# A minibinder on the exposed strand of prefoldin subunit 6

The starting design is a 74-residue minibinder that lays its third strand alongside a strand of its target, prefoldin subunit 6 from an unclassified Amoebophrya. All structures and binding outcomes here are computed predictions, not measurements.

Target: MVASSGNARGGGPVSQPSPEVTALATEFRELQKQLQTNYDSRMKLLTQQEENQTVAKEFAILEQDGVVYKLIGPVLVRQNLEDAKGNVDKRLNYIKEELDRADKVIVELEKDLEGKKVKLTDLMSAGGAAAPATQPAK

Starting design: MSSFKLSGKDIVLVNIPFGDDIDFYLIISEKATIDELKEFLEEVSALEKKHNSKVYRPIKRLLKELIEKKEKEQ

Computed backbone of the complex, before any changes:
Amino acid sequence: MVASSGNARGGGPVSQPSPEVTALATEFRELQKQLQTNYDSRMKLLTQQEENQTVAKEFAILEQDGVVYKLIGPVLVRQNLEDAKGNVDKRLNYIKEELDRADKVIVELEKDLEGKKVKLTDLMSAGGAAAPATQPAK
Amino acid sequence: MSSFKLSGKDIVLVNIPFGDDIDFYLIISEKATIDELKEFLEEVSALEKKHNSKVYRPIKRLLKELIEKKEKEQ
């Protein structure tokens, strides 16, 4: 190909994104949205973990002299203390597993997002446009 | 908020969100005195008025029953 003068001929200051850049930018924004959703879910799980840990501490403080009631429908039902402790422990294990899964998903999404950022940066450097910012949520 | 805790000296009311469910636990020490139960009942009643929620009704009912039971054992 002899077209070594690959600059836009329009003469205006406007960079015109190619269909490839546009599609990749859309994919980048979709990954950012997915990542934010997963960060939000992870934060909810951390809150649930702390709350269940608080309940476990209360059971430990009151265990010999404590009576535990659980609200089931419109009625508080007395629970066996060992069963209540076991249920909280099972919930803590489940929450830990869910946190581990969320962390793995977040790592993969962050990896994919960075890959698309690098690709966009390369394509936009050839065309002169700036890449979108990578912005992971907490 | 999806969870809350109301604690007295020997009495704890807590809700625990888990998935789509919310479990309420009331934890009462056998050492809880009639006065403590009455004070906690007042706190739950104030919370019921503030939140305008029916969830506190069974909690209040149980506290009243426990107070009555302890008064009979005295």

Binder residues F24, L26 and I28 form backbone hydrogen bonds with target L71, Y69 and V67, respectively. On one face of this shared sheet, binder Y25 and I27 cover a hydrophobic patch around target F59 and V68. The binder's first two strands lie across the target helix bearing E51, V55 and E58, and binder F18 reaches target R91 and Y94. On the other face, the binder's second helix meets target Y69, L71, P74 and L76. All mutations are in the binder, and each mutant is made from the best design so far and compared with it.

## The sheet and its flanking contacts

P17S with I27R likely makes a looser binder than the starting design. Binder P17 rests against target Q48 and E51, whereas serine only grazes the surface. Arginine at 27 keeps target L62 and V68 but loses F59, and the following binder loop gives up its backbone hydrogen bond and salt bridge to target D65. A charge may suit this hydrophobic patch poorly, though either mutation could be responsible.

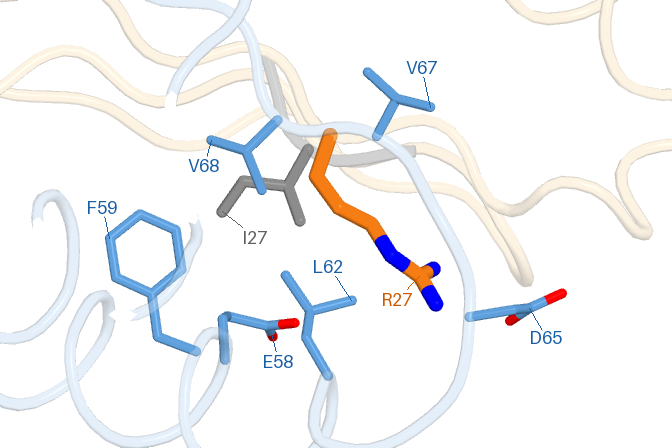
I27R near target F59, L62 and V68, with the old side chain gray, the new one orange and target residues blue, as in all close-ups. Throughout, dashed lines are the polar contacts of just the one model drawn; some don't hold up in repeat predictions, and the text doesn't count them.

The prediction for K5R, V12P, Y25D and I28F together suggests much poorer binding. The mutant has no reliable docked structure, so only the original contacts can guide us. Aspartate replaces a ring that lies against target F59, V68 and K70, and proline removes a backbone NH from the binder's second strand. Both are plausible culprits.

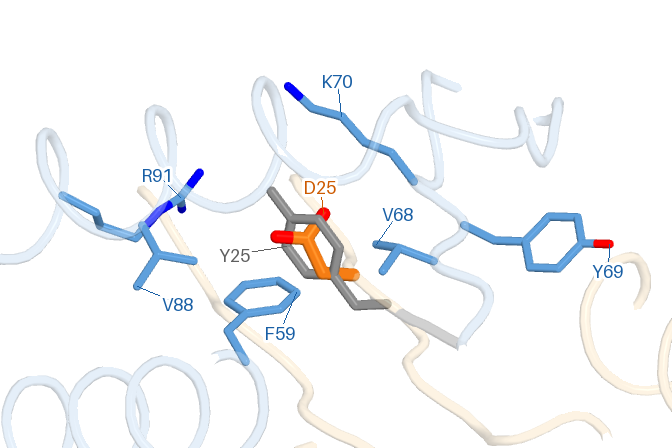
Y25D beside target F59, V68 and K70.

With V12F and K31E in place, the binder appears to underperform the starting design. Valine at 12 sits against target E58, which the larger phenylalanine scarcely reaches. Reversing the charge at 31 removes the salt bridge to target D65, and the glutamate finds no steady partner.

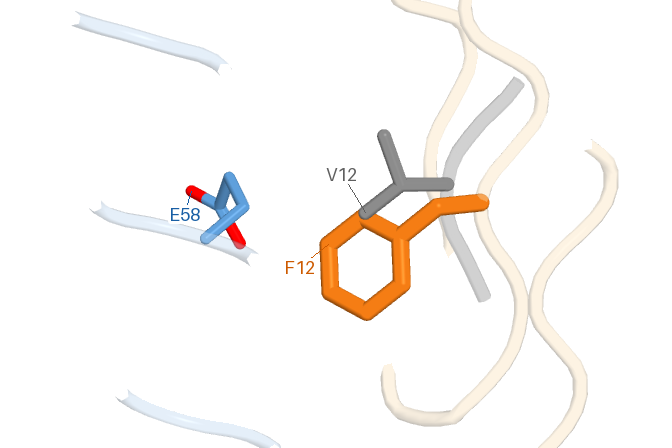
V12F next to target E58.

Carrying F24W and I59V, the binder is improved in predicted binding, and this becomes the best design so far. Tryptophan keeps the backbone bond and packing with target L71, and valine still meets target L76. What changes is that binder L26 and P58 now reach target L76 too, hinting that this face settles more snugly, though neither mutation can be credited alone.

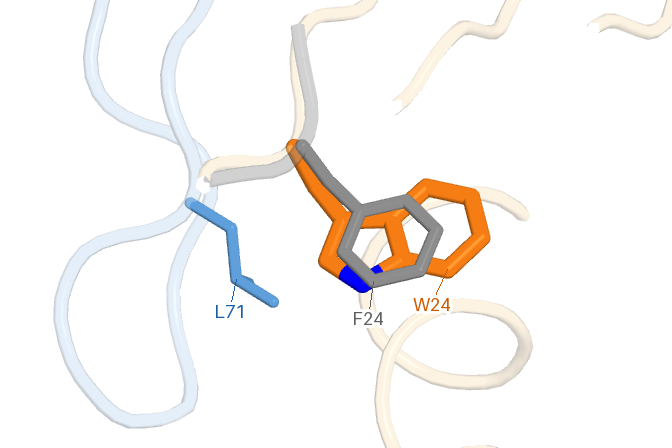
F24W against target L71.

I16M, L26N, E30A and R61M likely make a far looser binder than the best design so far. No convincing complex emerges. Binder L26 pairs with the backbone of target Y69 and packs against L76, a role that seems ill suited to a polar asparagine. The mutant also alters binder I16, which contacts target V55 and R91, and E30, which contacts target D65, so the cause is uncertain.

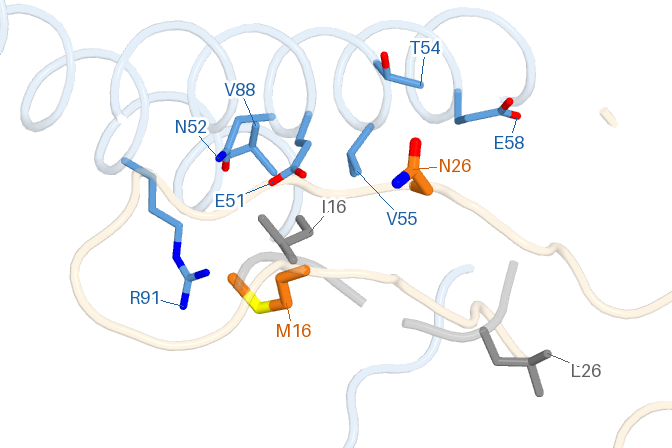
I16M and L26N laid onto the earlier design's pose, with target E51, V55 and R91.

Modelling S7K, V14I and K69E suggests essentially unchanged binding. Lysine at 7 makes a salt bridge to target E58 where serine had no steady contact. Isoleucine at 14 meets target V55 as valine did, and binder position 69 stays clear of the target. An attractive new ion pair need not bring a net gain, perhaps because water solvates exposed charges well already.

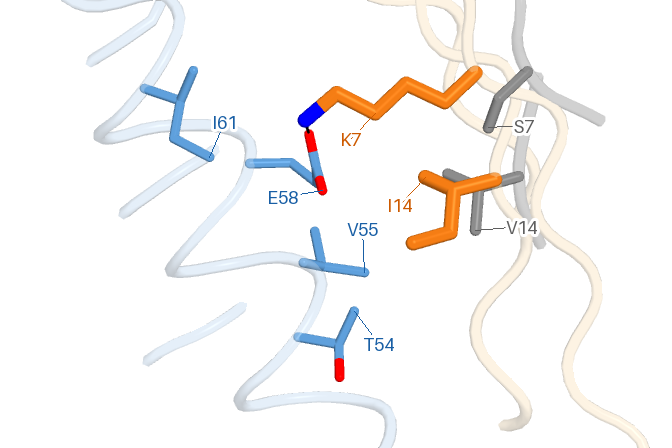
V14I and S7K near target V55 and E58.

## The paired strand and its two faces

With L26K and I27W in place, the binder appears to fall far short of the best design so far. It no longer docks with any confidence. Lysine puts a charge where leucine lay against target L76, while tryptophan needs much more room than isoleucine occupied among target F59, L62 and V68. Either could disturb the strand pairing.

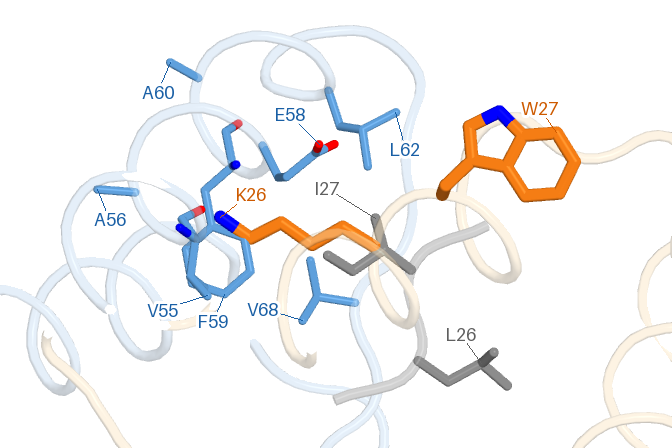
I27W and L26K laid onto the earlier design's pose, with target F59, L62 and V68.

Carrying K5L, L26V, S29E and R61N, the binder is severely impaired in predicted binding. Its placement is again unresolved. Leucine at 5 cannot keep the salt bridge to target E58, valine at 26 may be too short to reach target L76, and glutamate at 29 adds an acid near target D65. Binder R61 only brushed target P74 to begin with.

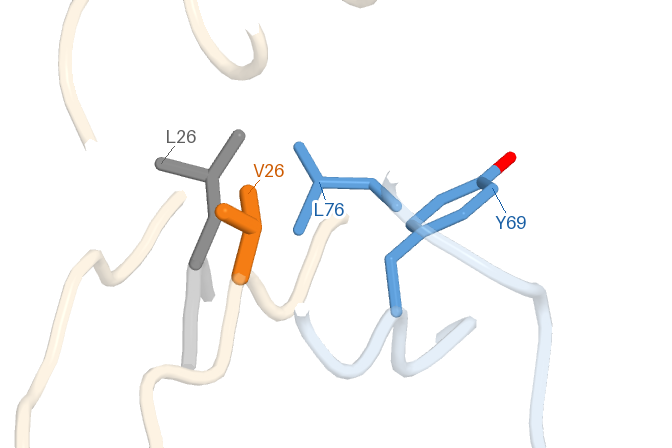
L26V beside target Y69 and L76.

S7K, F18W, Y25W and I27T likely make a tighter binder, and all are carried forward. Tryptophan at 25 keeps the tyrosine's contacts with target F59, V68 and K70 and extends to V55 and A84. Tryptophan at 18 adds target Q48 and I95 to R91 and Y94. The smaller threonine at 27 holds target F59 and L62, and lysine at 7 again bridges to target E58. Meanwhile, binder L26 shifts from target L76 to Y69, and binder D23 loses a salt bridge to target K70. Broader coverage by the tryptophans is an appealing explanation, since S7K brought no net gain in its earlier combination, but nothing isolates it.

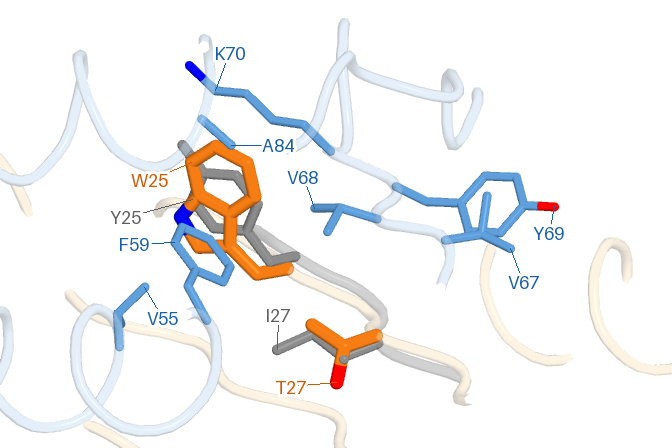
Y25W and I27T against target V55, F59, V68, K70 and A84.

The prediction for M1S, V14I and W24L suggests better binding still, making this the best design so far. Isoleucine at 14 now spans target T54, V55 and E58, where valine met only V55. Leucine at 24 preserves both the backbone bond and the packing with target L71, so an aromatic ring seems unnecessary there. Binder D23 regains target K70, binder W18 loses target Y94, and position 1 has no steady contact either way. V14I was part of a neutral mutant earlier, so any benefit from it may depend on its neighbours.

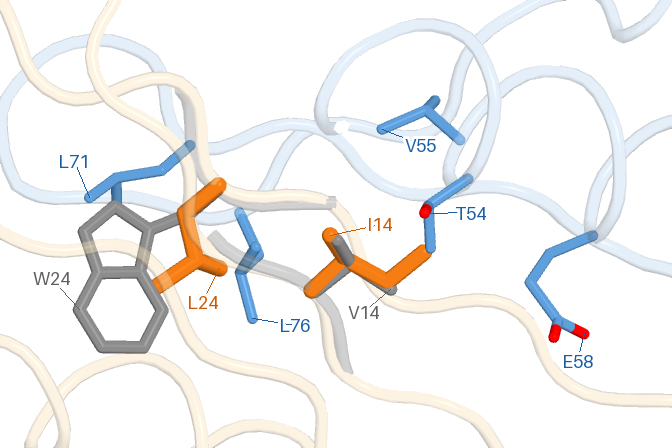
W24L and V14I with target L71, T54, V55 and E58.

## The first strand and the second helix

With K5M and V55I in place, the binder appears to match the best design so far. Methionine gives up the lysine's salt bridge to target E58 but packs against it and T54, while binder I14 loses target T54. Binder position 55 only skims target L71 as either valine or isoleucine.

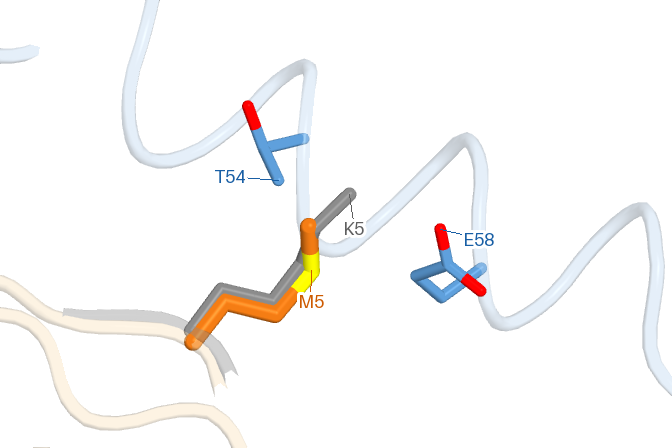
K5M beside target T54 and E58.

Carrying S2E and K5M, the binder is about unchanged in predicted binding. Position 2 has no steady contact before or after. Methionine this time touches only target E58, and binder I14 again loses target T54. The salt bridge from position 5 thus looks dispensable in this background, possibly because binder K7 also pairs with target E58.

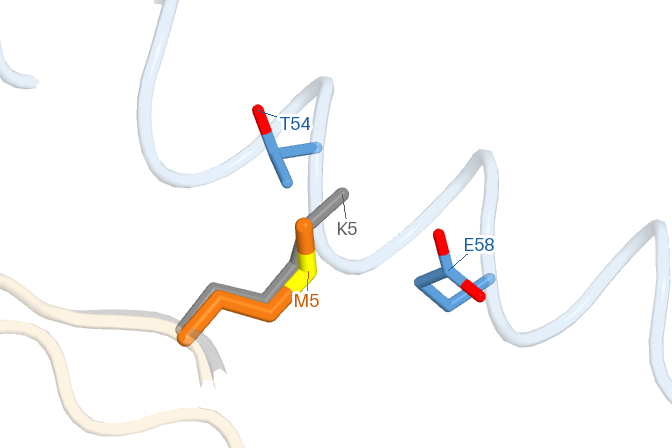
K5M, from the mutant that also carries S2E, near target T54 and E58.

S2E, V55I and K70A likely leave the binder neither tighter nor looser. Binder positions 2 and 70 make no steady contact, and the extra methyl at 55 still leaves it at the margin of target L71. Binder K5 adds packing against target E58, to no evident effect.

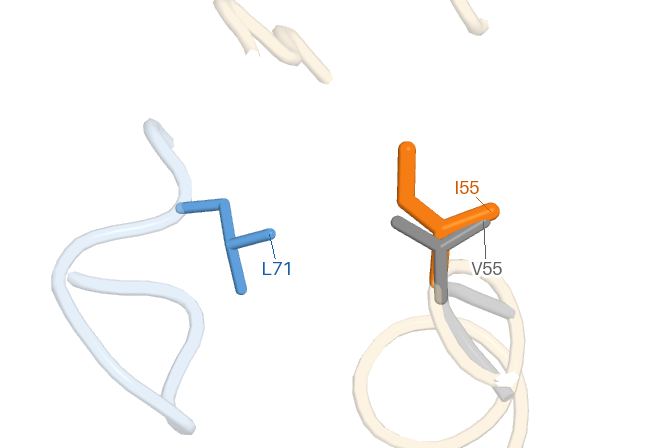
V55I near target L71.

Modelling L26K, P58T and L62I suggests much poorer binding. No dependable pose is found. All three positions lie on the same face, with binder L26 against target Y69, P58 against target L71 and P74, and L62 against target Y69 and L76. Both mutants containing L26K fare badly, consistent with a charge being unwelcome here, although it never appears alone.

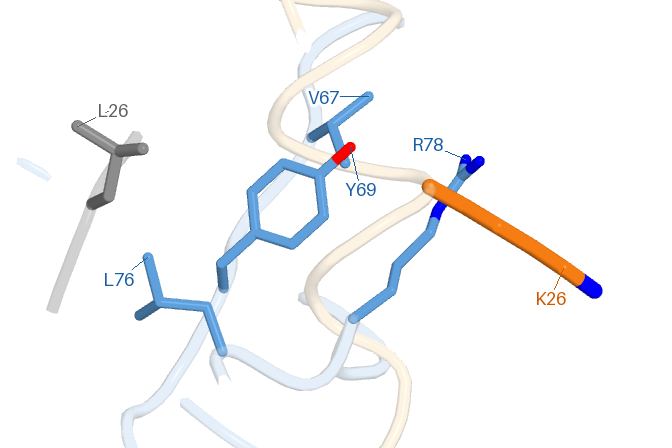
L26K laid onto the earlier design's pose, with target Y69 and L76.

With L24A, W25I, L26F and V59D in place, the binder appears to bind far more weakly than the best design so far. It cannot be placed confidently on the target. Alanine trims the side chain lying on target L71, isoleucine removes the broad ring covering target F59 and its neighbours, and phenylalanine may crowd target Y69. Aspartate puts a charge where valine met target L76. Both faces change at once, so the blame cannot be divided.

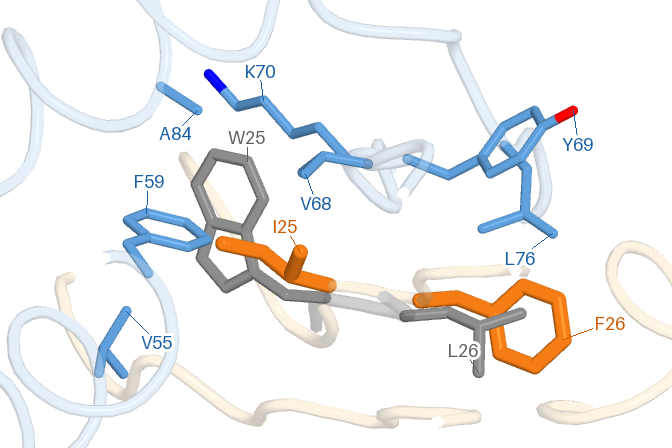
W25I and L26F among target F59, V68, Y69 and L76.

## The ends of the sheet and the target's helices

Carrying I28V and E43A, the binder is essentially unchanged in predicted binding. Valine, another strand-friendly branched residue, keeps the backbone bond to target V67 and the packing against Y69. Binder T27 slips off target V68, and position 43 is away from the interface.

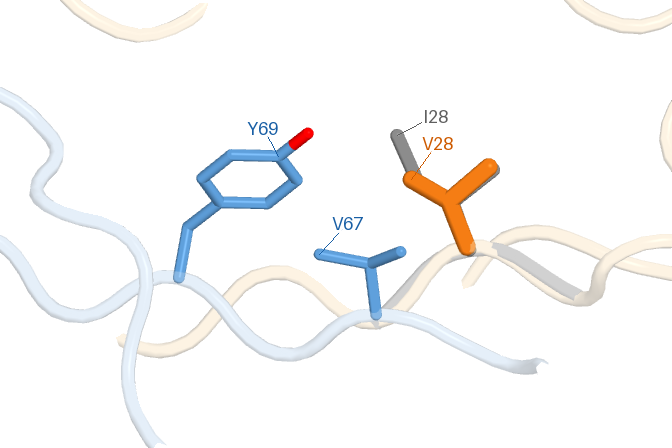
I28V beside target V67 and Y69.

S3Q, P17R and P58Y likely make the binder no tighter and no looser. Glutamine at 3 still touches target E51 but loses the serine's hydrogen bond. Arginine at 17 only grazes that glutamate, forming no salt bridge despite its opposite charge. Tyrosine at 58 takes over the proline's contacts with target L71 and P74. Small gains, such as binder W18 on target Y94, may offset small losses, such as binder I16 on target N52.

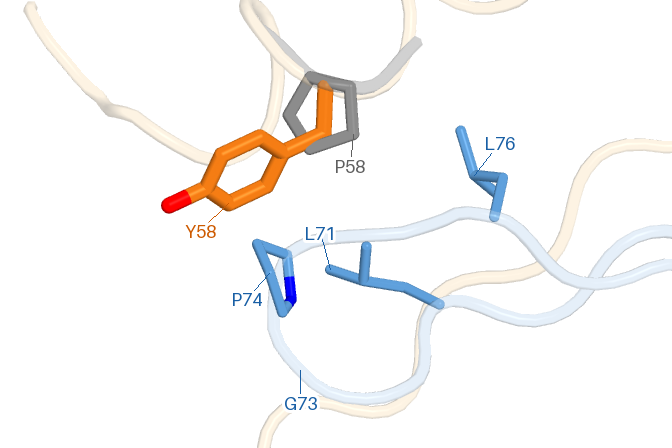
P58Y against target L71 and P74.

The prediction for E30Q with P58L suggests about the same binding. Glutamine removes a negative charge close to target D65 and hydrogen-bonds to its backbone. Leucine at 58 keeps target P74 but loses L71, which binder V55 now meets, and binder S3 loses its hydrogen bond to target E51. The contacts do not show why relieving the like charges brings no net gain.

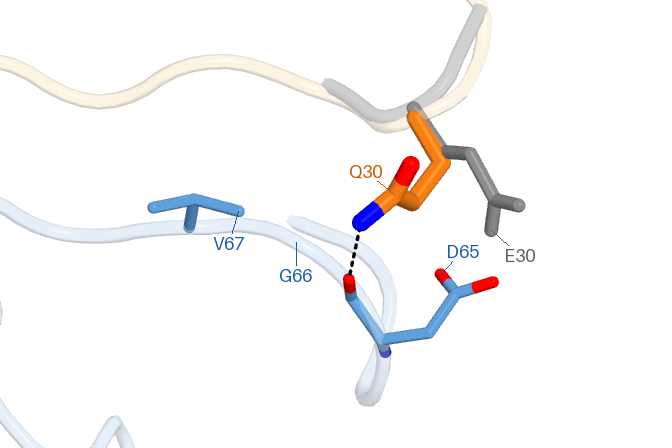
E30Q near target D65 and G66.

With I16F, W18F and W25F in place, the binder appears to underperform the best design so far by a wide margin. Phenylalanine at 25 keeps target F59 and K70 but loses V55, V68 and A84. At 16, the ring trades target N52 for T54 and V55, while binder S3, I14 and P17 each lose packing on that helix. Phenylalanine at 18 actually touches more of the target than tryptophan did, adding Q48 and Y94. Suspicion therefore falls on lost coverage at 25 and crowding at 16, though neither is tested separately.

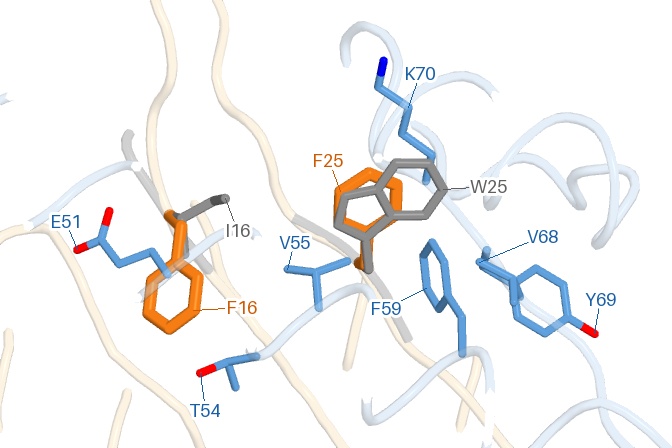
W25F and I16F among target E51, V55, F59, V68 and K70.

## What this target asks of a binder

The best design overall carries M1S, S7K, V14I, F18W, F24L, Y25W, I27T and I59V. It is predicted to bind far better than the starting design, with a confidently modelled interface.

Final design: SSSFKLKGKDIVLINIPWGDDIDLWLTISEKATIDELKEFLEEVSALEKKHNSKVYRPVKRLLKELIEKKEKEQ

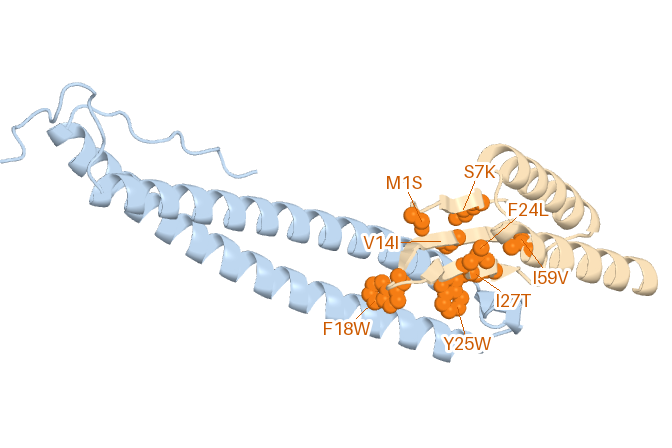
The final complex, with the target pale blue, the binder pale orange and side chains that differ from the start as orange spheres.

The predictions favor a binder whose residues 24, 26 and 28 pair with the backbone of target L71, Y69 and V67 and carry hydrophobic side chains. Leucine serves at 24, and isoleucine or valine at 28. Leucine is the safest choice at 26, since every mutant replacing it fares far worse, though always alongside other mutations. Binder V59 and L62 complete this face against target L76 and Y69, while position 58 accepts proline, tyrosine or leucine.

On the opposite face, the predictions favor tryptophan at binder position 25, spread over target V55, F59, V68, K70 and A84, beside a compact, uncharged residue at 27. The best design also has isoleucines at 14 and 16 along the target helix and tryptophan at 18 against target R91 and I95.

Around the rim, binder lysines complement target E58 and binder D23 complements target K70 and R91, but adding or removing a salt bridge to E58 makes little predicted difference in the combinations tried. The changes to avoid, judging from mutants with several mutations each, are charges at binder positions 25, 26, 27 and 59, a smaller side chain at 25, and bulky rings at 16 or 27.